Client: The target is the Tol-pal system protein YbgF from Hyphomicrobiales: MGPQVAALPSSGAPKDLFDLGSGQIQRQDYVAAEQTFRQFLTTYPSDRLVPEATYFLGESLFQRRDYKDAAENFLQVSTKYPNAPRAPEALLRLGQSLAALNEREAACATLGEVDRKYPRASSTVRQAVEREQKRAGC

The starting nanobody, numbered sequentially, is: QVQLVETGGGLVQPGGSLKLSCAASGSISSMNIHGWYRQAPGKQRELVATMLGDISISSEDSVKGRFTISRDNAKNTVYLQMNSLKPEDTAVYYCNALRFGYEYSSYWGQGTQVTVSS

A model of the two together, with the target as the first chain:
Amino acid sequence: MGPQVAALPSSGAPKDLFDLGSGQIQRQDYVAAEQTFRQFLTTYPSDRLVPEATYFLGESLFQRRDYKDAAENFLQVSTKYPNAPRAPEALLRLGQSLAALNEREAACATLGEVDRKYPRASSTVRQAVEREQKRAGC
Amino acid sequence: QVQLVETGGGLVQPGGSLKLSCAASGSISSMNIHGWYRQAPGKQRELVATMLGDISISSEDSVKGRFTISRDNAKNTVYLQMNSLKPEDTAVYYCNALRFGYEYSSYWGQGTQVTVSS
Repeated sequence: MGPQVAALPSSGAPKDLFDLGSGQIQRQDYVAAEQTFRQFLTTYPSDRLVPEATYFLGESLFQRRDYKDAAENFLQVSTKYPNAPRAPEALLRLGQSLAALNEREAACATLGEVDRKYPRASSTVRQAVEREQKRAGC
Repeated sequence: QVQLVETGGGLVQPGGSLKLSCAASGSISSMNIHGWYRQAPGKQRELVATMLGDISISSEDSVKGRFTISRDNAKNTVYLQMNSLKPEDTAVYYCNALRFGYEYSSYWGQGTQVTVSS
């Protein structure tokens, strides 16, 4: 019998830790989600879920309005994992984070890159890009 | 504290080329986003090229394939290659670097003049 550790896997169960963080996102517990995904990235830095965990760390920070740390994580997804499933969403969120940091021109350039780089992104993402471009005054 | 210094501006004929350099006093590997901006007399500053990590993006005039941003971490320098220059490109050119993370910072150079005329 392993030791009782509060809500943490003790022996290399990356999927279990990832699912914990995903559940925290689903119930909008962004403080806990940030902690869980930071632990995931520290504990399992080579796991195949790292791109998604990086995205969800960014999303947790974004929802807490920590736009500078959110931008850093979304940029990592966009540059290190450009083919990850959430890469289009990460680039959109980077643009939103830059706008929130009062970097309007960089935000507009970033938002425009979503359509160019990901022309097959979902209609939800493409509509969000259009809304964010209008909101930022691009 | 990082200082950015632009060089490489000057007078050039239409159709000519220039390569601007933005030398940093510290390591640029810690910078997350780089940009080249320009401001012509009486006009607002505008972004002409940006680099998101290793992703280069040309903005309005640069999307015509004339301007390319790049960086060399070993030399702590960011470049703007400008080809097929037009009189409309006459402006002061500024480099910018953004650092995210614990303390957000935005650094600007003092600018270099580019003049395109016969």

Consultant: All structures and outcomes here are computed, with each swap's effect inferred from a modelled interface rather than measured.

Client: What about Asn32→His + Leu98→His in the nanobody?

Consultant: Asn32, in CDR1, rests on target Leu75, and Leu98, in CDR3, on target Glu103. The mutant is predicted to bind much more weakly. No reliable pose emerges, so the cause is unclear.

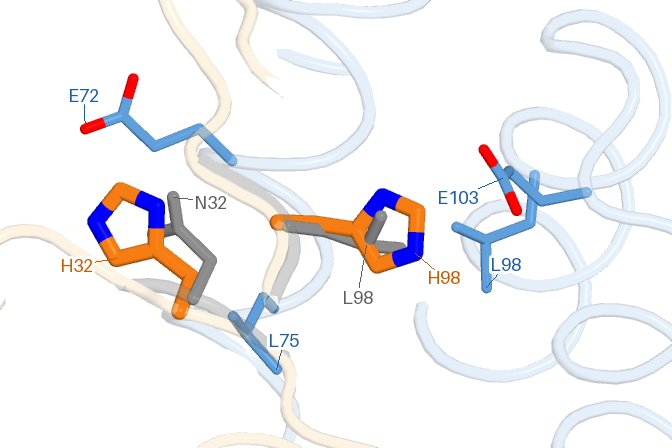
Asn32→His + Leu98→His near target Leu75 and Glu103, with old side chains gray, new ones orange and target residues blue. Here and below, any dashes link polar atoms that lie close in one sampled model; the text counts only contacts that most of the models share.

Client: And Phe100→Tyr + Gly101→Lys, in CDR3?

Consultant: Phe100 lies against target Ala71, Glu72, Leu75 and Leu98; Gly101 grazes target Lys68, Asp69 and Glu72. This is expected to be a far weaker binder. Lys101 reaches Glu72, but Tyr100 leaves both leucines, perhaps because its hydroxyl suits them poorly.

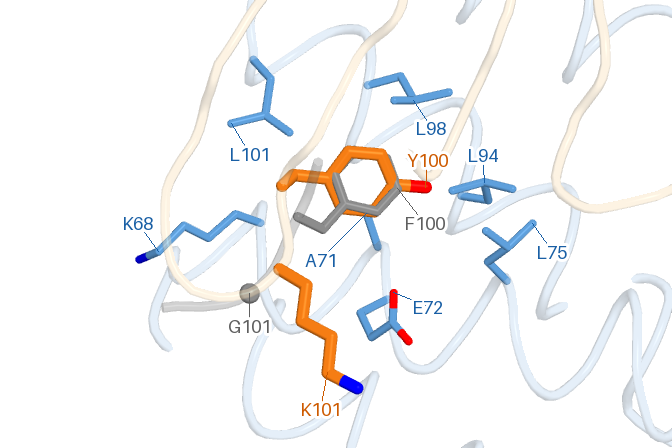
Phe100→Tyr + Gly101→Lys beside target Lys68, Glu72 and Leu75.

Client: Tyr102→Ser + Ser106→Tyr?

Consultant: These CDR3 residues only brush the target, Tyr102 at Lys68 and Asp69, Ser106 at Glu103. Predicted binding is much weaker. Tyr106 settles on target Glu103 while the nanobody's Tyr104 stops packing there, suggesting the rings compete.

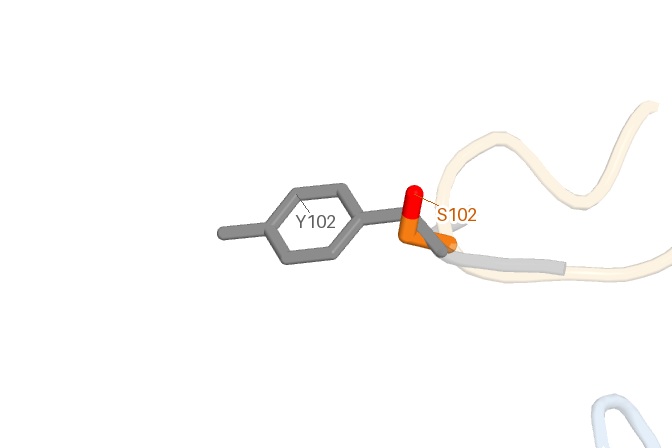
Tyr102→Ser, with no target residue near enough to draw.

Client: How does Leu98→Lys + Phe100→Asn fare?

Consultant: It replaces the side chains on target Glu103 and the patch around target Leu75, and is predicted to bind far more weakly. The pose changes: Lys98 has no steady partner, and Asn100 hydrogen-bonds to target Glu113 and the Ala109 backbone. Those hydrophobic side chains probably help hold the original orientation.

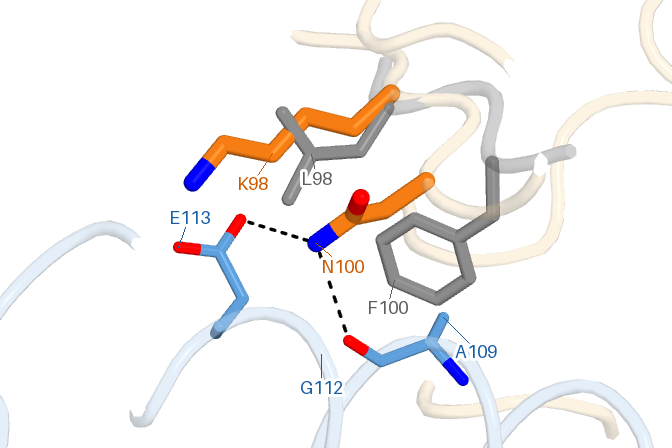
Leu98→Lys + Phe100→Asn near target Ala109 and Glu113, with the old binder laid onto the new pose.

Client: Leu52→Ile + Phe100→Trp?

Consultant: Leu52, in CDR2, meets target Thr110, and Phe100 covers the Leu75 patch. A much weaker binder is expected, with no trustworthy pose. Tryptophan may be too bulky, though isoleucine's different branching could also matter.

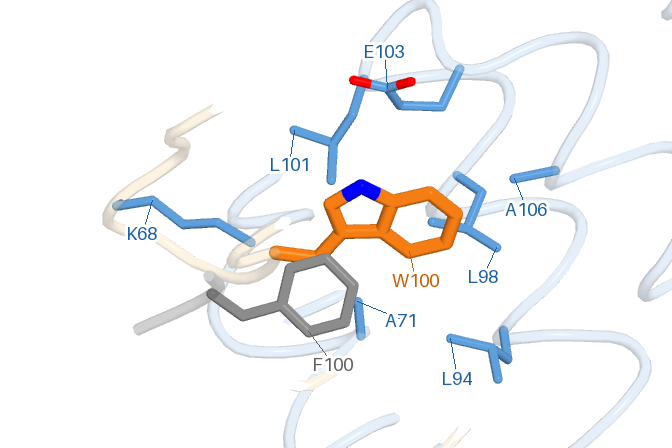
Phe100→Trp laid onto the earlier pose, near target Ala71, Leu94 and Leu98.

Client: What of Asn32→Asp + Ser56→Ile?

Consultant: Asn32 touches target Leu75; Ser56, in CDR2, has no lasting contact. This mutant is predicted to bind more tightly and becomes the running best. Asp32 stays on Leu75, and Ile56 has no steady partner either. Elsewhere, framework Arg45 gains a salt bridge to target Glu105, and Phe100 reaches target Leu94 and Leu101. The nanobody may sit more snugly, but neither swap can be credited alone.

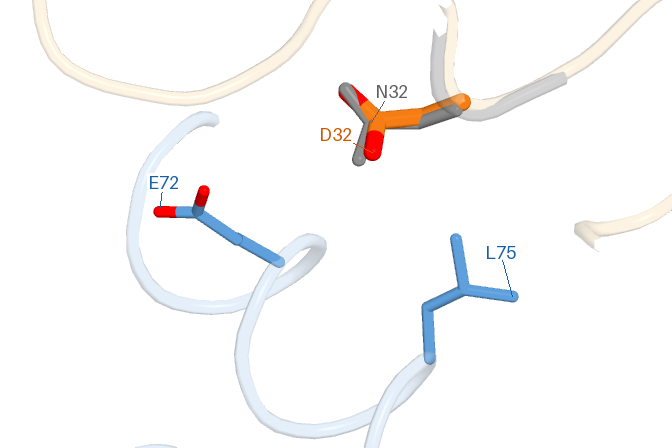
Asn32→Asp beside target Glu72 and Leu75.

Client: From there, Ser59→Met + Leu98→Asn?

Consultant: Ser59, in CDR2, skims target Ala109, while Leu98 leans on target Glu103. Predicted binding falls sharply, with no dependable pose. Like the earlier histidine and lysine, asparagine makes position 98 more polar, hinting that leucine matters, although each came with another swap.

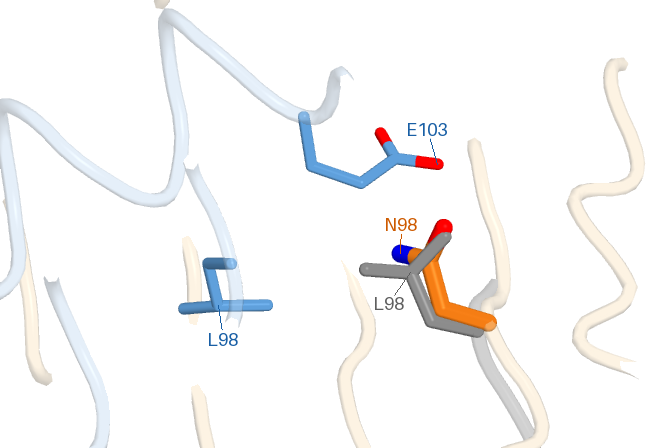
Leu98→Asn laid onto the earlier pose, near target Leu98 and Glu103.

Client: Thr50→Phe + Asp54→Asn, around CDR2?

Consultant: Thr50 lightly touches target Ala109, and Asp54 target Thr79. The mutant is expected to be a weaker binder. Phe50 covers target Ala106 and Ala109, and Leu52 shifts from target Thr110 to Leu94, while Ile55 loses target Ser78. The ring may push the loop out of place.

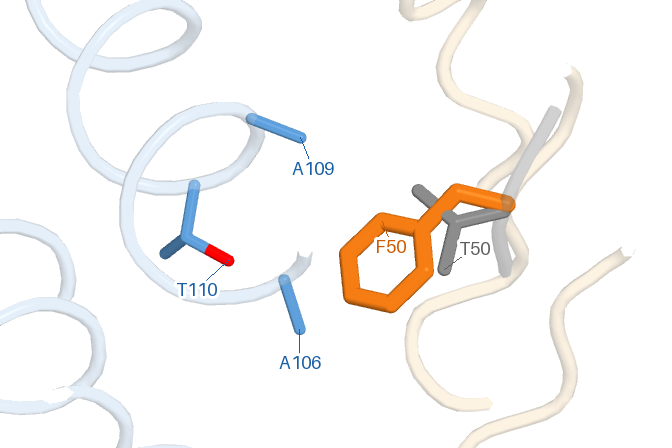
Thr50→Phe by target Ala106, Ala109 and Thr110.

Client: And Tyr102→Arg + Tyr104→Asp?

Consultant: Tyr102 grazes target Lys68 and Asp69; Tyr104 packs against target Lys68 and Leu101 and hydrogen-bonds to target Glu103. This is predicted to bind more weakly. Arg102 finds no steady partner, and Asp104 only brushes Lys68, whose backbone hydrogen bond passes from Gly101 to the nanobody's own Glu103. Losing Tyr104's ring and hydroxyl is a plausible cause.

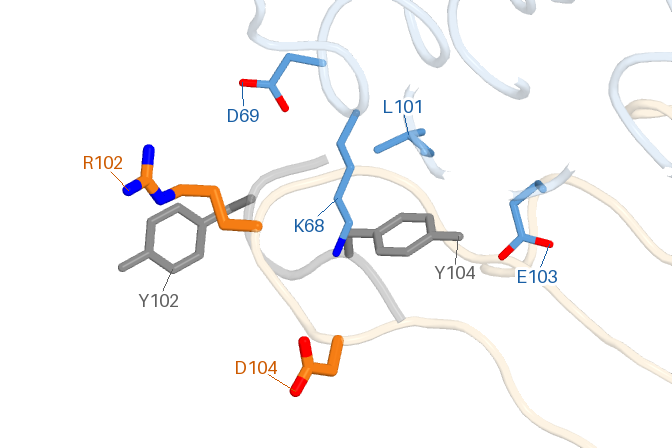
Tyr102→Arg + Tyr104→Asp near target Lys68, Asp69, Leu101 and Glu103.

Client: Phe100→Leu + Tyr102→Pro?

Consultant: Phe100 now spans target Ala71, Glu72, Leu75, Leu94, Leu98 and Leu101, while Tyr102 has only its light contacts. The result is expected to be a stronger binder, and becomes the running best. Leu100 keeps just Ala71, Glu72 and Leu75, and Pro102 rests on target Asp69. Smaller side chains may let CDR3 fit more comfortably, despite covering less.

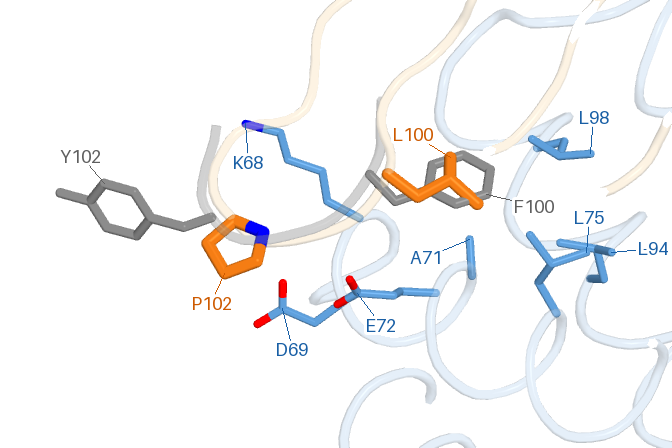
Phe100→Leu + Tyr102→Pro against target Asp69, Ala71, Glu72 and Leu75.

Client: What happens with Asp32→Arg + Ile55→Thr?

Consultant: Asp32 touches target Leu75 near the like-charged Glu72; Ile55, in CDR2, lies on target Ser78 and Thr79. Predicted binding is about the same, so the running best stands. Arg32 forms a salt bridge with Glu72, but Thr55 merely skims Thr79. Gain and loss may cancel.

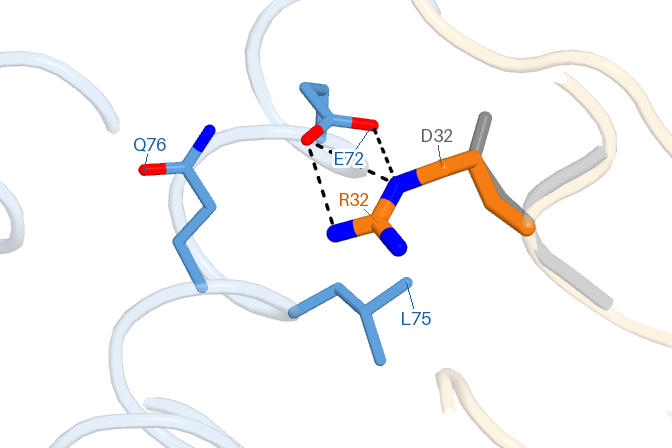
Asp32→Arg beside target Glu72 and Leu75.

Client: Leu52→Asp + Gly53→Asn?

Consultant: Leu52 sits on target Thr110, and Gly53 grazes target Leu75 and Thr79. The mutant is predicted to bind much more weakly. Asp52 moves to Leu75 and Thr79, Ile55 loses target Ser78, and Ile57 loses target Ala109 and Glu113. A charge on this uncharged surface, or the missing glycine, probably unsettles CDR2.

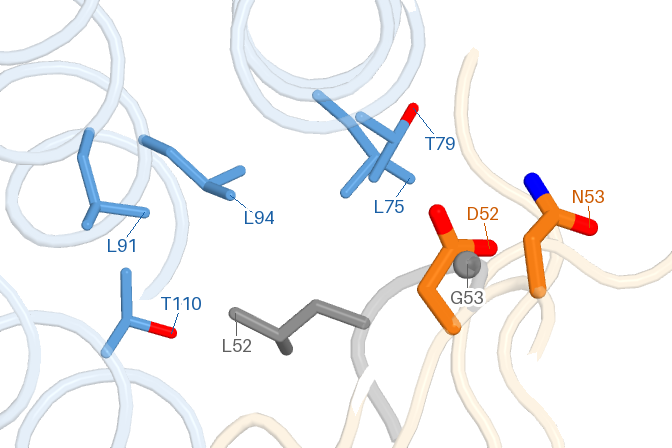
Leu52→Asp + Gly53→Asn near target Leu75, Thr79 and Thr110.

Client: Leu100→His + Pro102→Tyr?

Consultant: Leu100 contacts target Ala71, Glu72 and Leu75, and Pro102 target Asp69. A far weaker binder is expected, and no convincing pose appears. Since earlier running bests carried Tyr102, the polar histidine is the likelier cause.

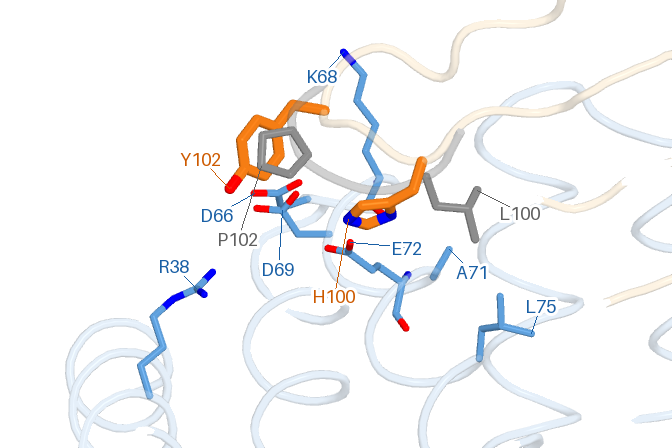
Leu100→His + Pro102→Tyr laid onto the earlier pose, near target Asp69, Glu72 and Leu75.

Client: How about Ile57→Thr + Leu100→Phe?

Consultant: Ile57, in CDR2, packs against target Ala109 and Glu113, and Leu100 against the Leu75 patch. This is predicted to bind more weakly. Phe100 regains its wider reach and Ile56 meets target Ser78, Thr79 and Lys117, but Thr57 hardly touches Glu113. Leu52 leaves target Thr110, and Gly101 loses its backbone bond. The added contacts apparently fail to compensate.

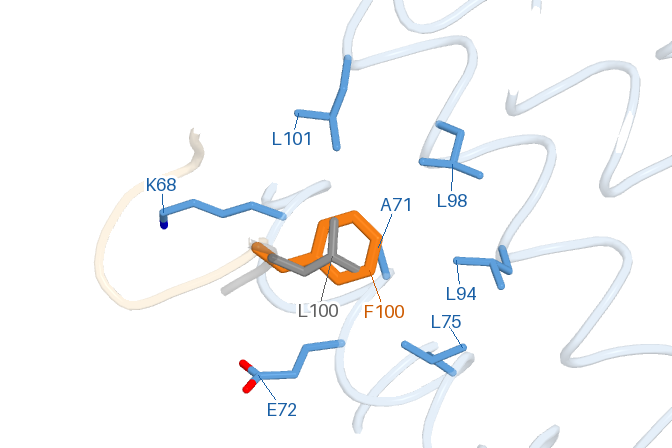
Leu100→Phe among target Ala71, Leu75, Leu94, Leu98 and Leu101.

Client: Gly101→Asp + Pro102→Val?

Consultant: Gly101 bonds backbone to backbone with target Lys68, and Pro102 rests on target Asp69. Predicted binding is much weaker. Asp101 keeps that bond but presses on target Glu72, while Val102 makes a backbone hydrogen bond with Asp69. Acid against acid may repel, though the earlier lysine mutant suggests any side chain at 101 could be awkward.

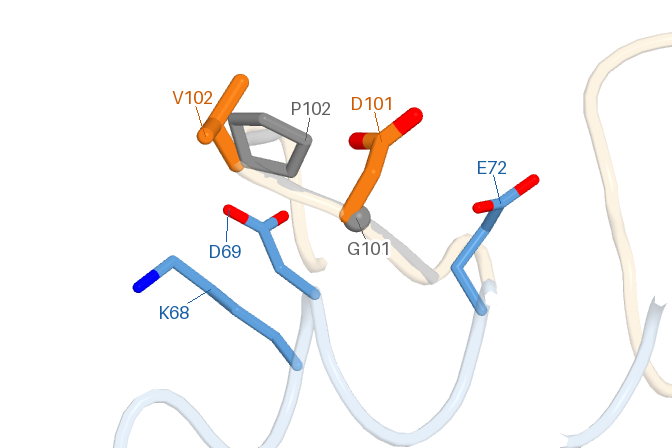
Gly101→Asp + Pro102→Val beside target Lys68, Asp69 and Glu72.

Client: And Ile55→Tyr + Gly101→Asp?

Consultant: Ile55 lies on target Ser78 and Thr79, and Gly101 holds target Lys68. The mutant is expected to be a weaker binder. Tyr55 swings over to hydrogen-bond with target Glu113 and Arg116. Asp101 sits near the like-charged target Asp69, Leu100 loses target Leu75, and Pro102 loses Asp69. The aspartate may be dislodging CDR3.

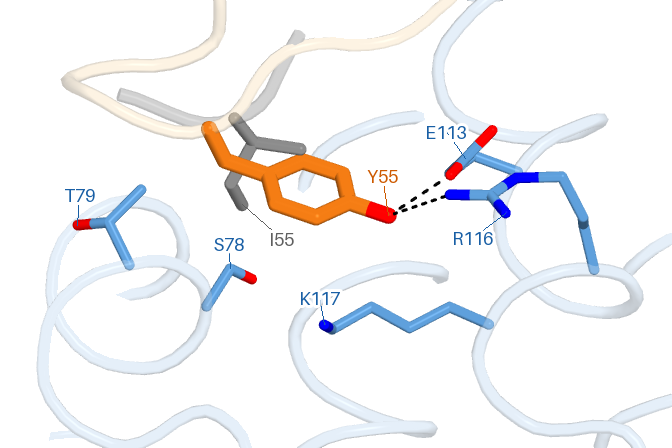
Ile55→Tyr near target Ser78, Thr79, Glu113 and Arg116.

Client: Ser29→Ala + Pro102→Ser?

Consultant: Ser29, in CDR1, has no steady contact; Pro102 touches target Asp69. Predicted binding is essentially unchanged, and the running best stays. Ala29 also sits clear, while Ser102 makes a backbone hydrogen bond with Asp69. Proline seems dispensable, which points to Tyr106 in the earlier mutant containing Ser102.

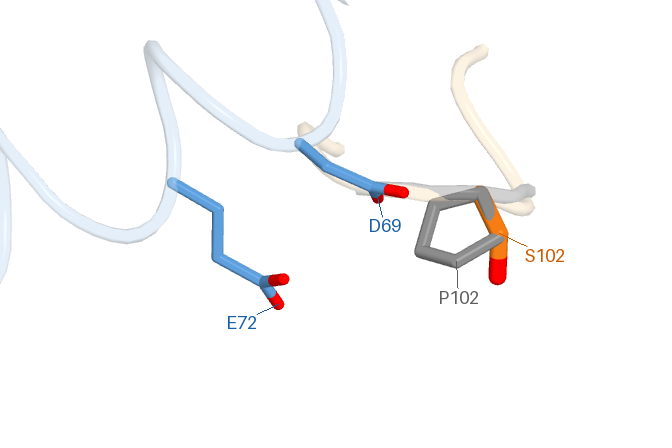
Pro102→Ser by target Asp69 and Glu72.

Client: Which design is best overall?

Consultant: The one carrying Asn32→Asp + Ser56→Ile + Phe100→Leu + Tyr102→Pro. It has a confidently modelled interface and is predicted to bind far more tightly than the start.

Its sequence is: QVQLVETGGGLVQPGGSLKLSCAASGSISSMDIHGWYRQAPGKQRELVATMLGDIIISSEDSVKGRFTISRDNAKNTVYLQMNSLKPEDTAVYYCNALRLGPEYSSYWGQGTQVTVSS

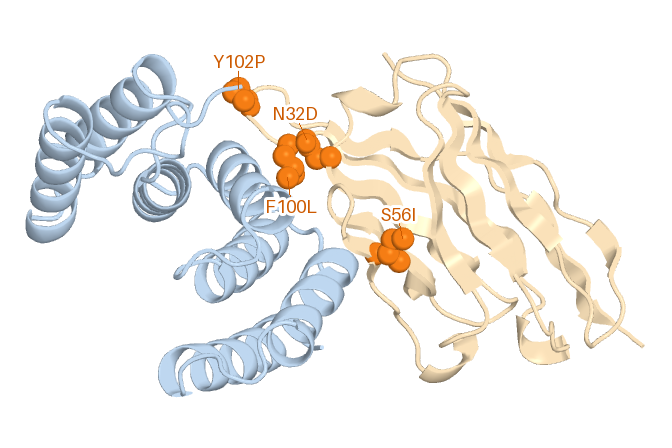
The final complex, target pale blue and nanobody pale orange, with side chains changed from the start as orange spheres.

Client: What does this target want from a binder?

Consultant: The predictions favor moderately sized hydrophobic side chains against its helices, with the caution that every swap came paired. In CDR3, that means leucine at 100 on target Ala71, Glu72 and Leu75, and Leu98 beside target Glu103. They also favor glycine at 101 for the backbone bond to target Lys68, proline or serine at 102, and Tyr104 for both packing and hydrogen bonding.

In CDR2, they favor Leu52 on target Thr110, Ile55 on target Ser78 and Thr79, and Ile57 on target Ala109 and Glu113. Ile33 covers target Leu98, and framework Tyr37, Arg45 and Leu47 meet target Glu105, though none of these is varied. Position 32 appears to accept either charge.

They disfavor polar residues at 52, 98 and 100, larger rings at 100, added bulk at 50 and 106, and side chains at 101, including an acid facing target Asp69 and Glu72.